User: The target is a BlaI/MecI/CopY family transcriptional regulator from Planctomycetota, or possibly one domain of it.

Target sequence: MADQLPTERELELLKVLWGRGEATVRDVCAEMNEAGASLAYTTVLTLLQIMEEKGLVTHRQVGRAYVYAATRERDRTFRQLARGFLGRVFDGSLEEYVRGVLDAQPISVAQLDRLAEMVDAKRREAQRQDTEPPQHPRGG

Starting minibinder: GPELRRRFFRAAIALAERLGNPEAAEEARRLLENGDDDSFAPFEAVFNRINGGDFADADFDDEEDLEELARDLEEILRDQ

A model of the two together, with the target as the first chain:
């Protein structure tokens, strides 16, 4: 199976599927159009077919309707996208990547506080691993 | 009209090839070469074949619907 990343439009459809768990073509279309995309039913259907060929979604039949779901979890897909950007655009520099993200749009003090808590939690995790024998299949 | 018909079938051929459906691509090619038929039944049949038979619920009642579909197919394929 080809490991292909979603286009911007395909990621929008994946977000609908992740939020709902699964959805019919009509449900996806309605949610996309409420968000302002202005997509015809047949356009959404075609996108989902291409996404299935790429391995991003799968479907099953429930009565007369096809119901689609993403084949991968949201967090896994986001990590793959982030890794791709980190490698391609920032040459593996985590600091430059994070700087780019933080500079890309306004961010509130509350959001910064939450991010700081995430960074601190990761720092404490790294400190524990540096001072203890490995207990996970991480090979350290 | 005849120009919209050709536009649709060119886009349908490209989509069928993208999805690895050579039978649908050949059917669309035949219709592109052989028809000025104003009936919308061939468009629906080709679209459903490309999308896997009973998958599509499209109904082509007028040229505006077909024009929108052709335009959307062209844009999707351009983004790939």
């Amino acid at each position: 199976m080809a490991d292909q990343l979603p286009t911007e439009r395909e990621l929008e459809l994946l977000k609908v599927l992740w939020g709902r768990g699964e959805a019919t073509v009509r449900d996806v279309c309605a949610e996309m159009n409420e968000a302002g995309a202005s997509l015809a039913y047949t356009t959404v259907l075609t996108l989902l077919q291409i996404m299935e060929e790429k391995g991003l979604v799968t479907h099953r039949q429930v009565g007369r309707a096809y119901v689609y779901a993403a084949t991968r979890e949201r967090d896994r897909t986001f990590r793959q996208l982030a890794r791709g950007f980190l490698g391609r655009v920032f040459d593996g520099s985590l600091e430059e990547y994070v700087r780019g993200v933080l500079d890309a749009q306004p961010i509130s003090v509350a959001q910064l506080d939450r991010l700081a808590e995430m960074v601190d939690a990761k720092r404490r995790e790294a400190q524990r691993q540096d001072t203890e024998p490995p207990q996970h299949p991480r090979g350290g | 009209g005849p120009e919209l018909r050709r536009r649709f079938f060119r886009a349908a051929i490209a989509l069928a090839e993208r999805l690895g459906n050579p039978e649908a691509a050949e059917e669309a090619r035949r219709l592109l070469e052989n028809g000025d038929d104003d009936s919308f039944a061939p468009f629906e049949a080709v679209f459903n074949r490309i999308n896997g038979g009973d998958f599509a619920d499209a109904d082509f009642d007028d040229e505006e619907d077909l024009e929108e579909l052709a335009r959307d197919l062209e844009e999707i394929l351009r983004d790939q």

How does this design sit on the target?

Model: All structures and binding outcomes here are computed predictions, not measurements. The binder mainly covers the target helix bearing Tyr41 through Ile50. Binder Leu15, Leu19, Leu73 and Ile76 pack around target Thr46, Leu47, Gln49 and Ile50, while binder Phe47, Asn51 and Phe55 reach target Thr42, Leu45 and Gln49. Polar links join binder Asp57 to target Arg26, binder Asp72 to target Thr43, and binder Gln80 to target Glu10.

User: Each trial is compared with the parent, the best design so far. What does p.Leu15Ala + p.Leu19Phe + p.Asp72Pro do?

Model: It gives a far poorer predicted binder, with no reliable pose. The helix 1 leucines pack on target Thr46, Gln49 and Ile50 in the parent, and Asp72 hydrogen-bonds to target Thr43. Alanine may leave a gap, phenylalanine may crowd, and proline may kink helix 5, but their effects cannot be separated.

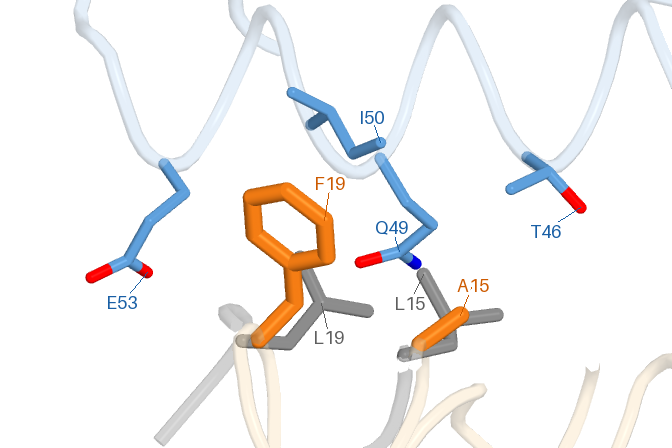
The p.Leu19Phe + p.Leu15Ala side chains on the parent's pose near target Thr46, Gln49 and Ile50, with old side chains gray, new ones orange and target residues blue. Throughout, dashed lines are the polar contacts of just the one model drawn; the description keeps to bonds found in a majority of the models.

User: And p.Asp72Glu alone?

Model: This is a poorer predicted binder, and its placement is uncertain. Glutamate keeps the charge but reaches farther, perhaps putting its carboxylate where it cannot replace aspartate's hydrogen bond to target Thr43.

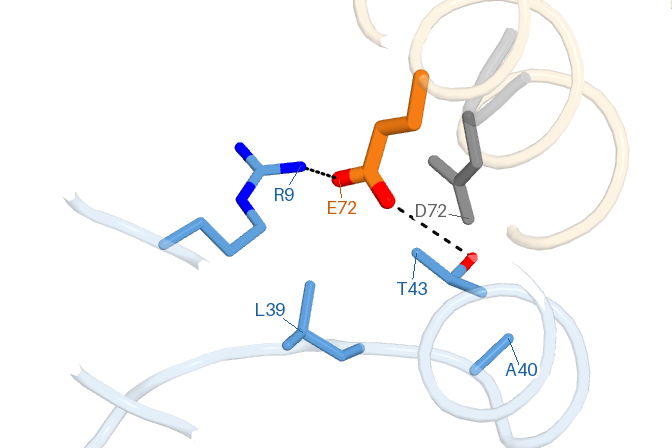
The p.Asp72Glu substitution with target Arg9, Leu39, Ala40 and Thr43.

User: What about p.Asp54Glu + p.Glu68Arg + p.Asp72Gln?

Model: The result is a better predicted binder and becomes the parent. Gln72 keeps the bond to target Thr43, packs on target Leu39 and hydrogen-bonds to the backbone of target Ser38 and Ala40. Unlike a carboxylate, its neutral amide can donate as well as accept, which plausibly suits this loop.

Positions 54 and 68 start without steady contacts; now Arg68 bonds to the target's Ser38 backbone, and Glu54 grazes target Leu45, Arg64 and Ala65. Binder Arg18 also gains a salt bridge to target Glu53, and binder Asp59 bonds to the backbone of target Tyr41 and Thr42. No single substitution can take the credit.

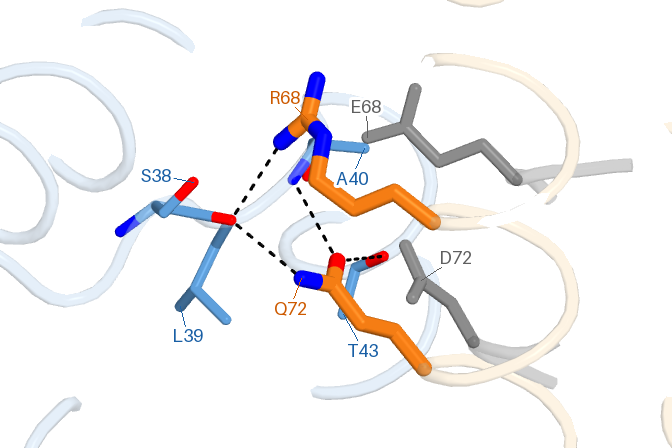
The p.Asp72Gln + p.Glu68Arg side chains with target Ser38, Leu39, Ala40 and Thr43.

User: How does p.Arg18Glu + p.Ile76Leu + p.Gln80Phe fare?

Model: Here the variant is a much poorer predicted binder, without a dependable pose. Glu18 would repel target Glu53, Phe80 cannot copy glutamine's hydrogen bond to target Glu10, and Leu76 reshapes the side chain lying on target Thr46 and Leu47. Any of these could contribute.

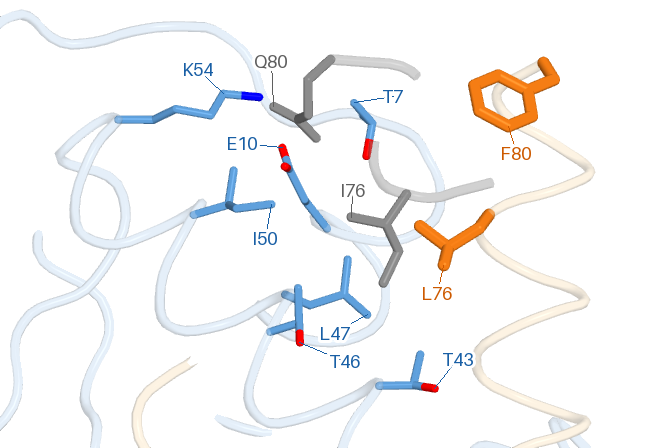
The p.Gln80Phe + p.Ile76Leu side chains on the parent's pose near target Glu10, Thr46, Leu47 and Ile50.

User: What happens with p.Asp79Glu?

Model: It is a far poorer predicted binder, with no settled placement. Asp79, in helix 5, only brushes target Thr7, so the contacts do not explain such a large effect.

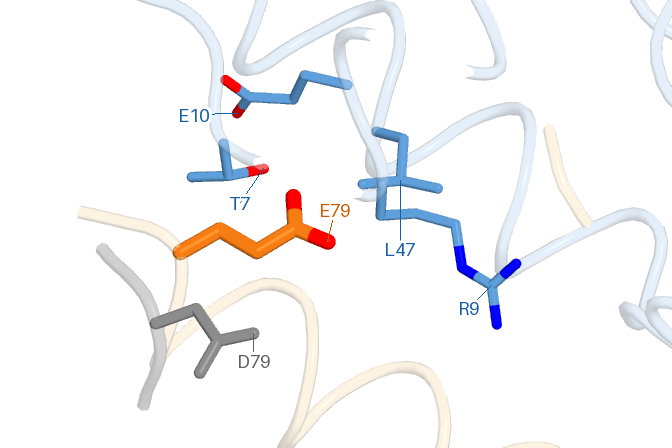
The p.Asp79Glu substitution on the parent's pose near target Thr7, Arg9, Glu10 and Leu47.

User: And p.Ala56Asp?

Model: That makes a much poorer predicted binder, lacking a trustworthy pose. Ala56 sits in a loop against target Tyr41. Its methyl suits an aromatic neighbour, whereas a carboxylate there probably pays for losing its surrounding water.

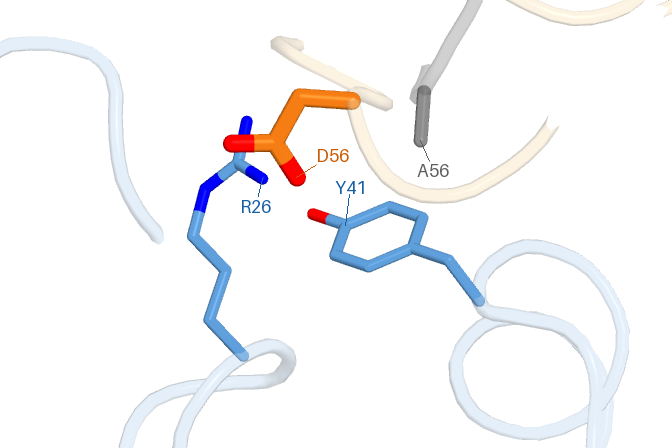
The p.Ala56Asp substitution on the parent's pose near target Arg26 and Tyr41.

User: What comes of p.Phe47Met?

Model: A better predicted binder results, and Met47 is carried forward. Both side chains pack from helix 3 onto target Thr42, while binder Phe55 loses its contact with that threonine. Flexible methionine may fit more comfortably than a rigid ring, though no new contact explains the gain.

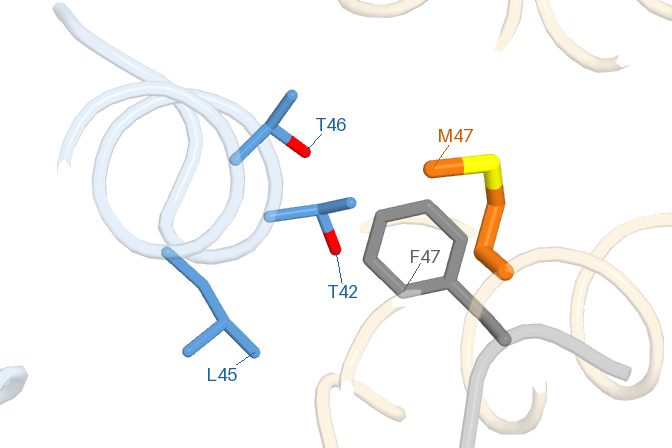
The p.Phe47Met substitution with target Thr42, Leu45 and Thr46.

User: How about p.Leu73Gln?

Model: The variant is a poorer predicted binder. Leu73 packs from helix 5 onto target Thr46, but glutamine merely skims target Thr42, Thr43 and Thr46. Binder Asp59 stops packing on target Tyr41, although binder Arg68 regains its bond to the target's Ser38 backbone. The threonine methyl groups seem to favor a nonpolar partner here.

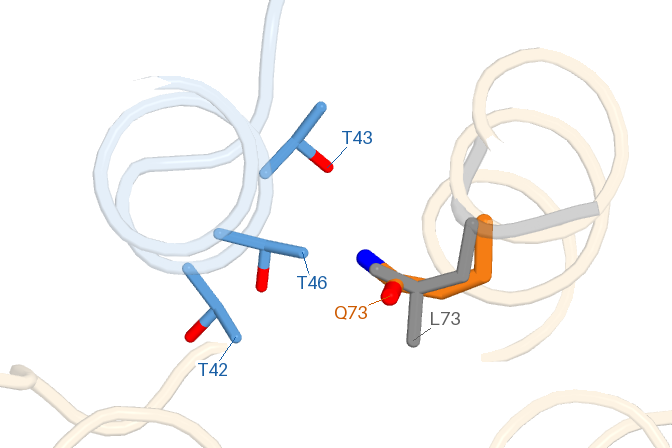
The p.Leu73Gln substitution with target Thr42, Thr43 and Thr46.

User: What does p.Asn48Asp do?

Model: It yields a far poorer predicted binder that cannot be placed reliably. Asn48, in helix 3, has no steady contact with the target, so the interface offers no explanation for the cost of this added charge.

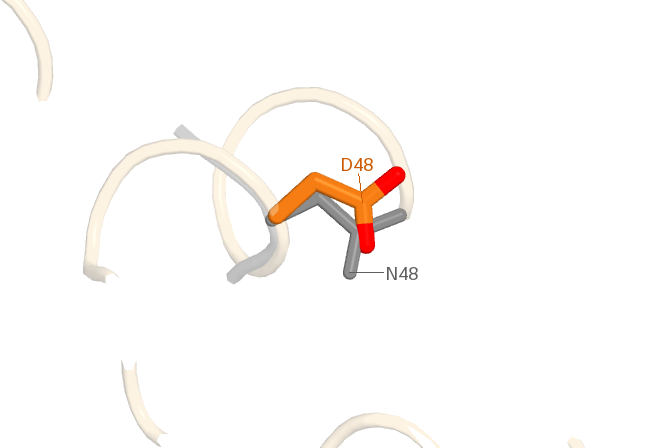
The p.Asn48Asp substitution on the parent's pose, with no target residue close enough to draw.

User: And p.Gly53Val?

Model: This too is a much poorer predicted binder with an uncertain pose. Gly53 lies in a loop without a lasting target contact. Valine restricts backbone angles more than glycine does, but the contacts leave the cause open.

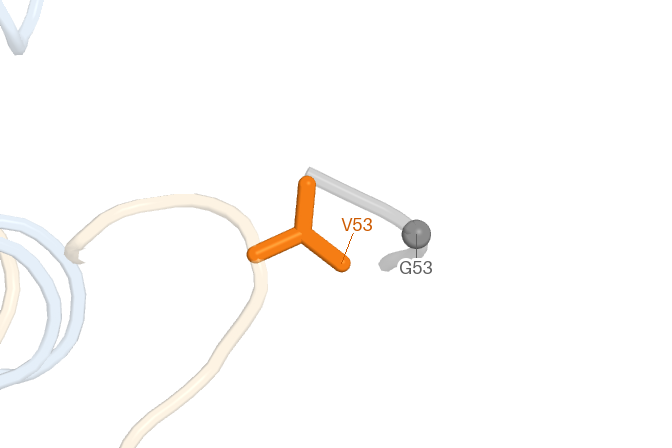
The p.Gly53Val substitution on the parent's pose, with no target residue near enough to show.

User: How does p.Pro42Arg compare?

Model: It is a far poorer predicted binder, with no convincing placement. The binder's Pro42 makes no steady target contact, so any effect is presumably indirect, perhaps through the shape of helix 3.

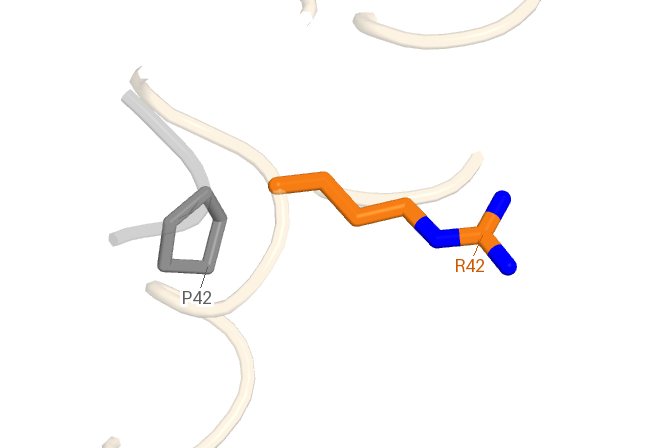
The p.Pro42Arg substitution on the parent's pose, with no target residue within drawing range.

User: What about p.Arg18Asn + p.Asn51Ser + p.Gly52Met?

Model: Together they give a much poorer predicted binder, in a different pose. Position 18 trades its salt bridge with target Glu53 for a faint touch on target Thr42. Asn51 packs on target Leu45 and bonds through backbone to target Gln49, whereas Ser51 lies on target Tyr66. Gly52 grazes target Gln49 and Tyr66, while Met52 rests on target Tyr41 and Leu45. The new packing apparently does not replace the old arrangement, though no substitution is isolated.

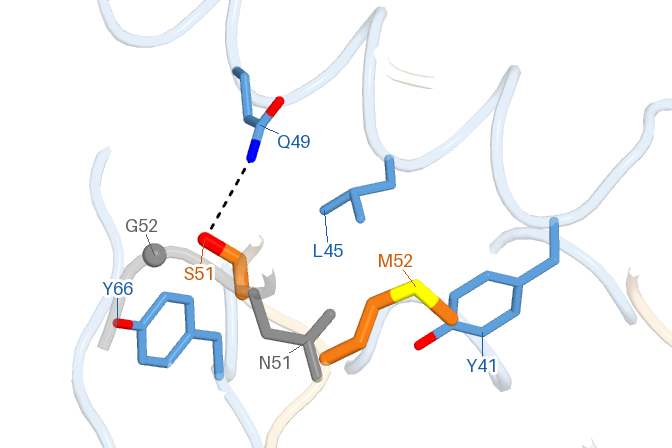
The p.Asn51Ser + p.Gly52Met side chains near target Tyr41, Leu45, Gln49 and Tyr66, with the parent laid onto the new pose.

User: And p.Leu19Asp?

Model: A far poorer predicted binder emerges, without a reliable pose. Leu19 covers target Gln49 and Ile50. Aspartate removes that hydrophobic cover and would bring negative charge near target Glu53, both likely costs.

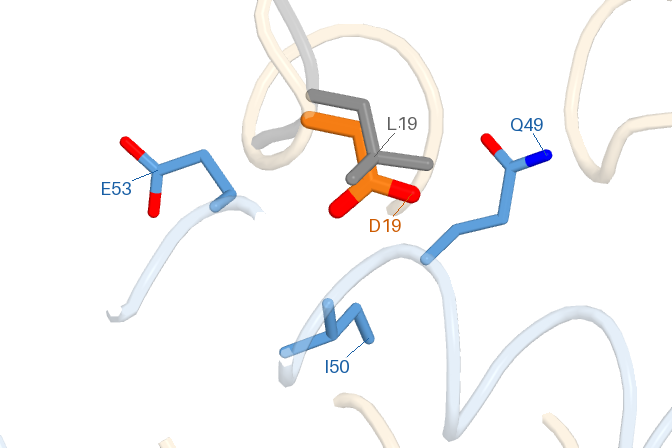
The p.Leu19Asp substitution on the parent's pose near target Gln49, Ile50 and Glu53.

User: What is the outcome of p.Asn48Asp + p.Gly53Val + p.Asp59Glu?

Model: It is a poorer predicted binder. Asp48 stays clear of the target, and Val53 gains packing on target Tyr66. Glu59 gives up aspartate's packing on target Ala40 and Tyr41 and its hydrogen bonds to target Tyr41 and Thr42. The drop is smaller than with p.Asn48Asp or p.Gly53Val alone, so these effects do not simply add.

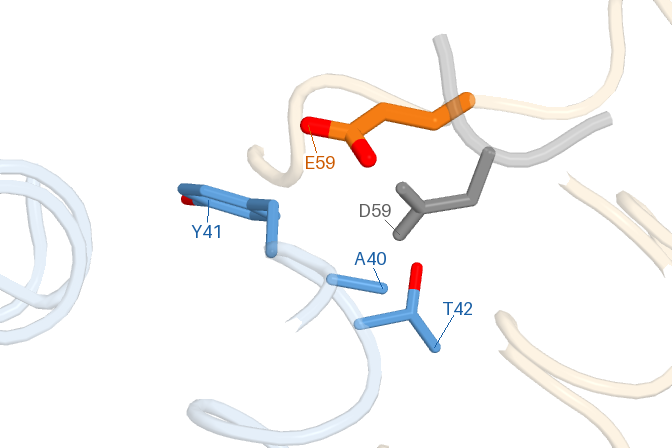
The p.Asp59Glu substitution with target Ala40, Tyr41 and Thr42.

User: What does p.Ile76Asp do?

Model: The design becomes a much poorer predicted binder, with no dependable placement. Ile76 packs on target Thr46 and Leu47, and a charge on that largely nonpolar patch is probably costly to bury.

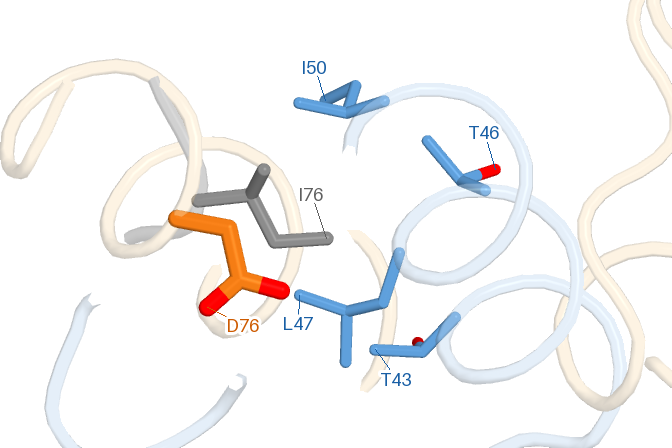
The p.Ile76Asp substitution on the parent's pose near target Thr43, Thr46, Leu47 and Ile50.

User: How does p.Leu69Tyr fare?

Model: It is a far poorer predicted binder. Leu69 packs from helix 5 on target Thr42; tyrosine keeps that, adds target Thr43 and hydrogen-bonds to target Thr46. Binder Leu15 gains target Ile50 and binder Glu54 gains target Tyr66, while binder Asp59 leaves target Ala40. The contacts alone do not explain the drop, though the larger ring may strain the fit.

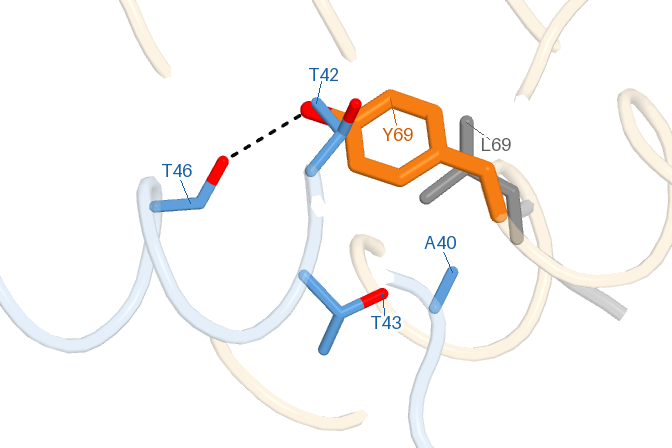
The p.Leu69Tyr substitution with target Ala40, Thr42, Thr43 and Thr46.

User: And p.Leu15Ile?

Model: This gives a better predicted binder, which becomes the parent. Isoleucine keeps leucine's packing on target Thr46, and binder Arg18 now packs on target Ile50. Branching closer to the backbone may seat helix 1 more snugly while preserving the nonpolar contact.

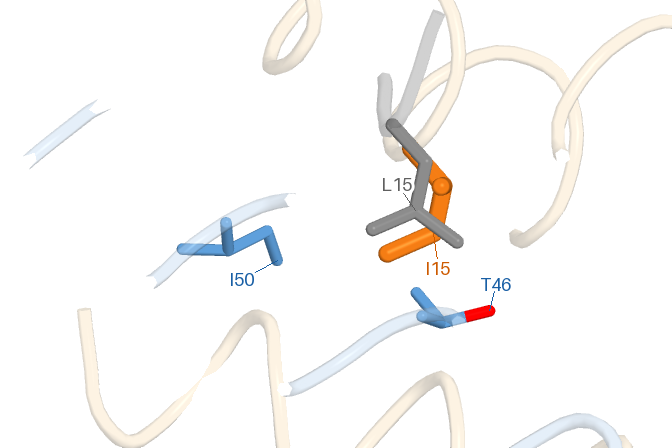
The p.Leu15Ile substitution with target Thr46 and Ile50.

User: What about p.Asp59Glu by itself?

Model: It is about an equal predicted binder, and the parent stays. Glu59, in helix 4, loses aspartate's contacts with target Ala40, Tyr41 and Thr42. The backbone bond to target Gln49 passes from binder Asn51 to binder Ile50, and packing lapses between binder Asn51 and target Gln49, and between binder Leu73 and target Thr46. Asp59's hydrogen bonds therefore seem dispensable in this parent.

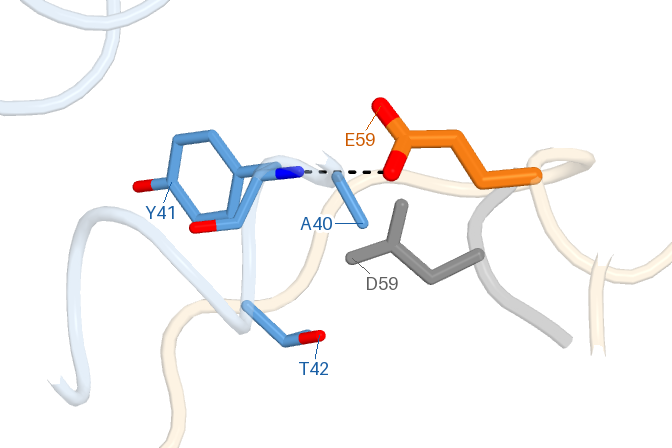
The p.Asp59Glu substitution beside target Ala40, Tyr41 and Thr42.

User: How does p.Phe8Tyr turn out?

Model: The variant is a much poorer predicted binder, and the pose shifts. Neither side chain steadily touches the target, yet binder Arg18 leaves target Ile50, and binder Asp59 loses its packing on target Ala40 and its bond to the target's Tyr41 backbone. The added hydroxyl may disturb how helix 1 packs within the binder.

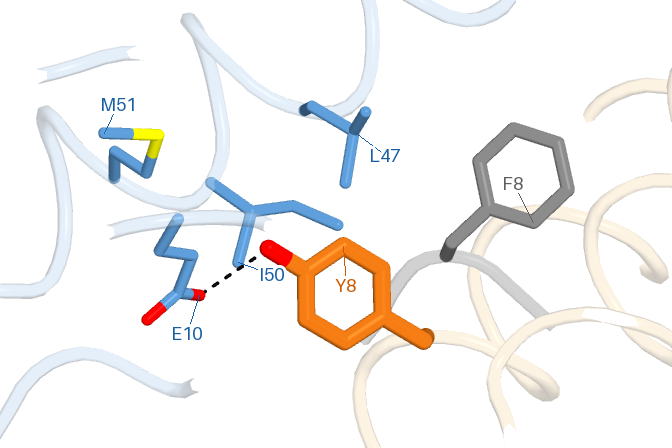
The p.Phe8Tyr substitution near target Glu10, Leu47, Ile50 and Met51, with the parent laid onto the new pose.

User: Which design is best overall?

Model: The one carrying p.Leu15Ile + p.Phe47Met + p.Asp54Glu + p.Glu68Arg + p.Asp72Gln. It is a far better predicted binder than the start, and its interface is modelled with confidence.

Final sequence: GPELRRRFFRAAIAIAERLGNPEAAEEARRLLENGDDDSFAPFEAVMNRINGGEFADADFDDEEDLERLARQLEEILRDQ

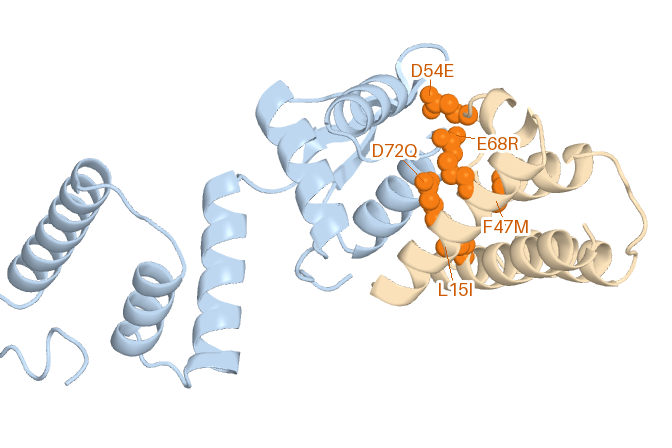
The final complex, with the target pale blue, the binder pale orange and side chains that differ from the start as orange spheres.

User: What does this target want from a binder?

Model: The predictions favor aliphatic side chains along its threonine-rich helix. Binder Ile15, Leu73 and Ile76 cover target Thr46, with Ile76 also reaching target Leu47. Binder Leu19 lies on target Gln49 and Ile50, and binder Met47 and Leu69 on target Thr42. Small, nonpolar binder Ala56 suits target Tyr41.

Around this core, the favored design has polar partners: binder Gln72 for target Thr43 and the preceding loop, binder Arg18 for target Glu53, binder Asn51 for target Thr46 and Gln49, binder Glu54 for target Tyr41, and binder Gln80 for target Glu10. These residues are only tested in combinations, so their individual worth is less certain. Binder position 59 accepts aspartate or glutamate.

In the binder, the predictions disfavor aspartate at 19, 56 or 76, glutamine at 73, glutamate at 72 and aromatic bulk at 47 or 69. They also favor keeping binder Phe8, Pro42, Asn48, Gly53 and Asp79, where the single substitutions tried are costly despite little or no contact with the target.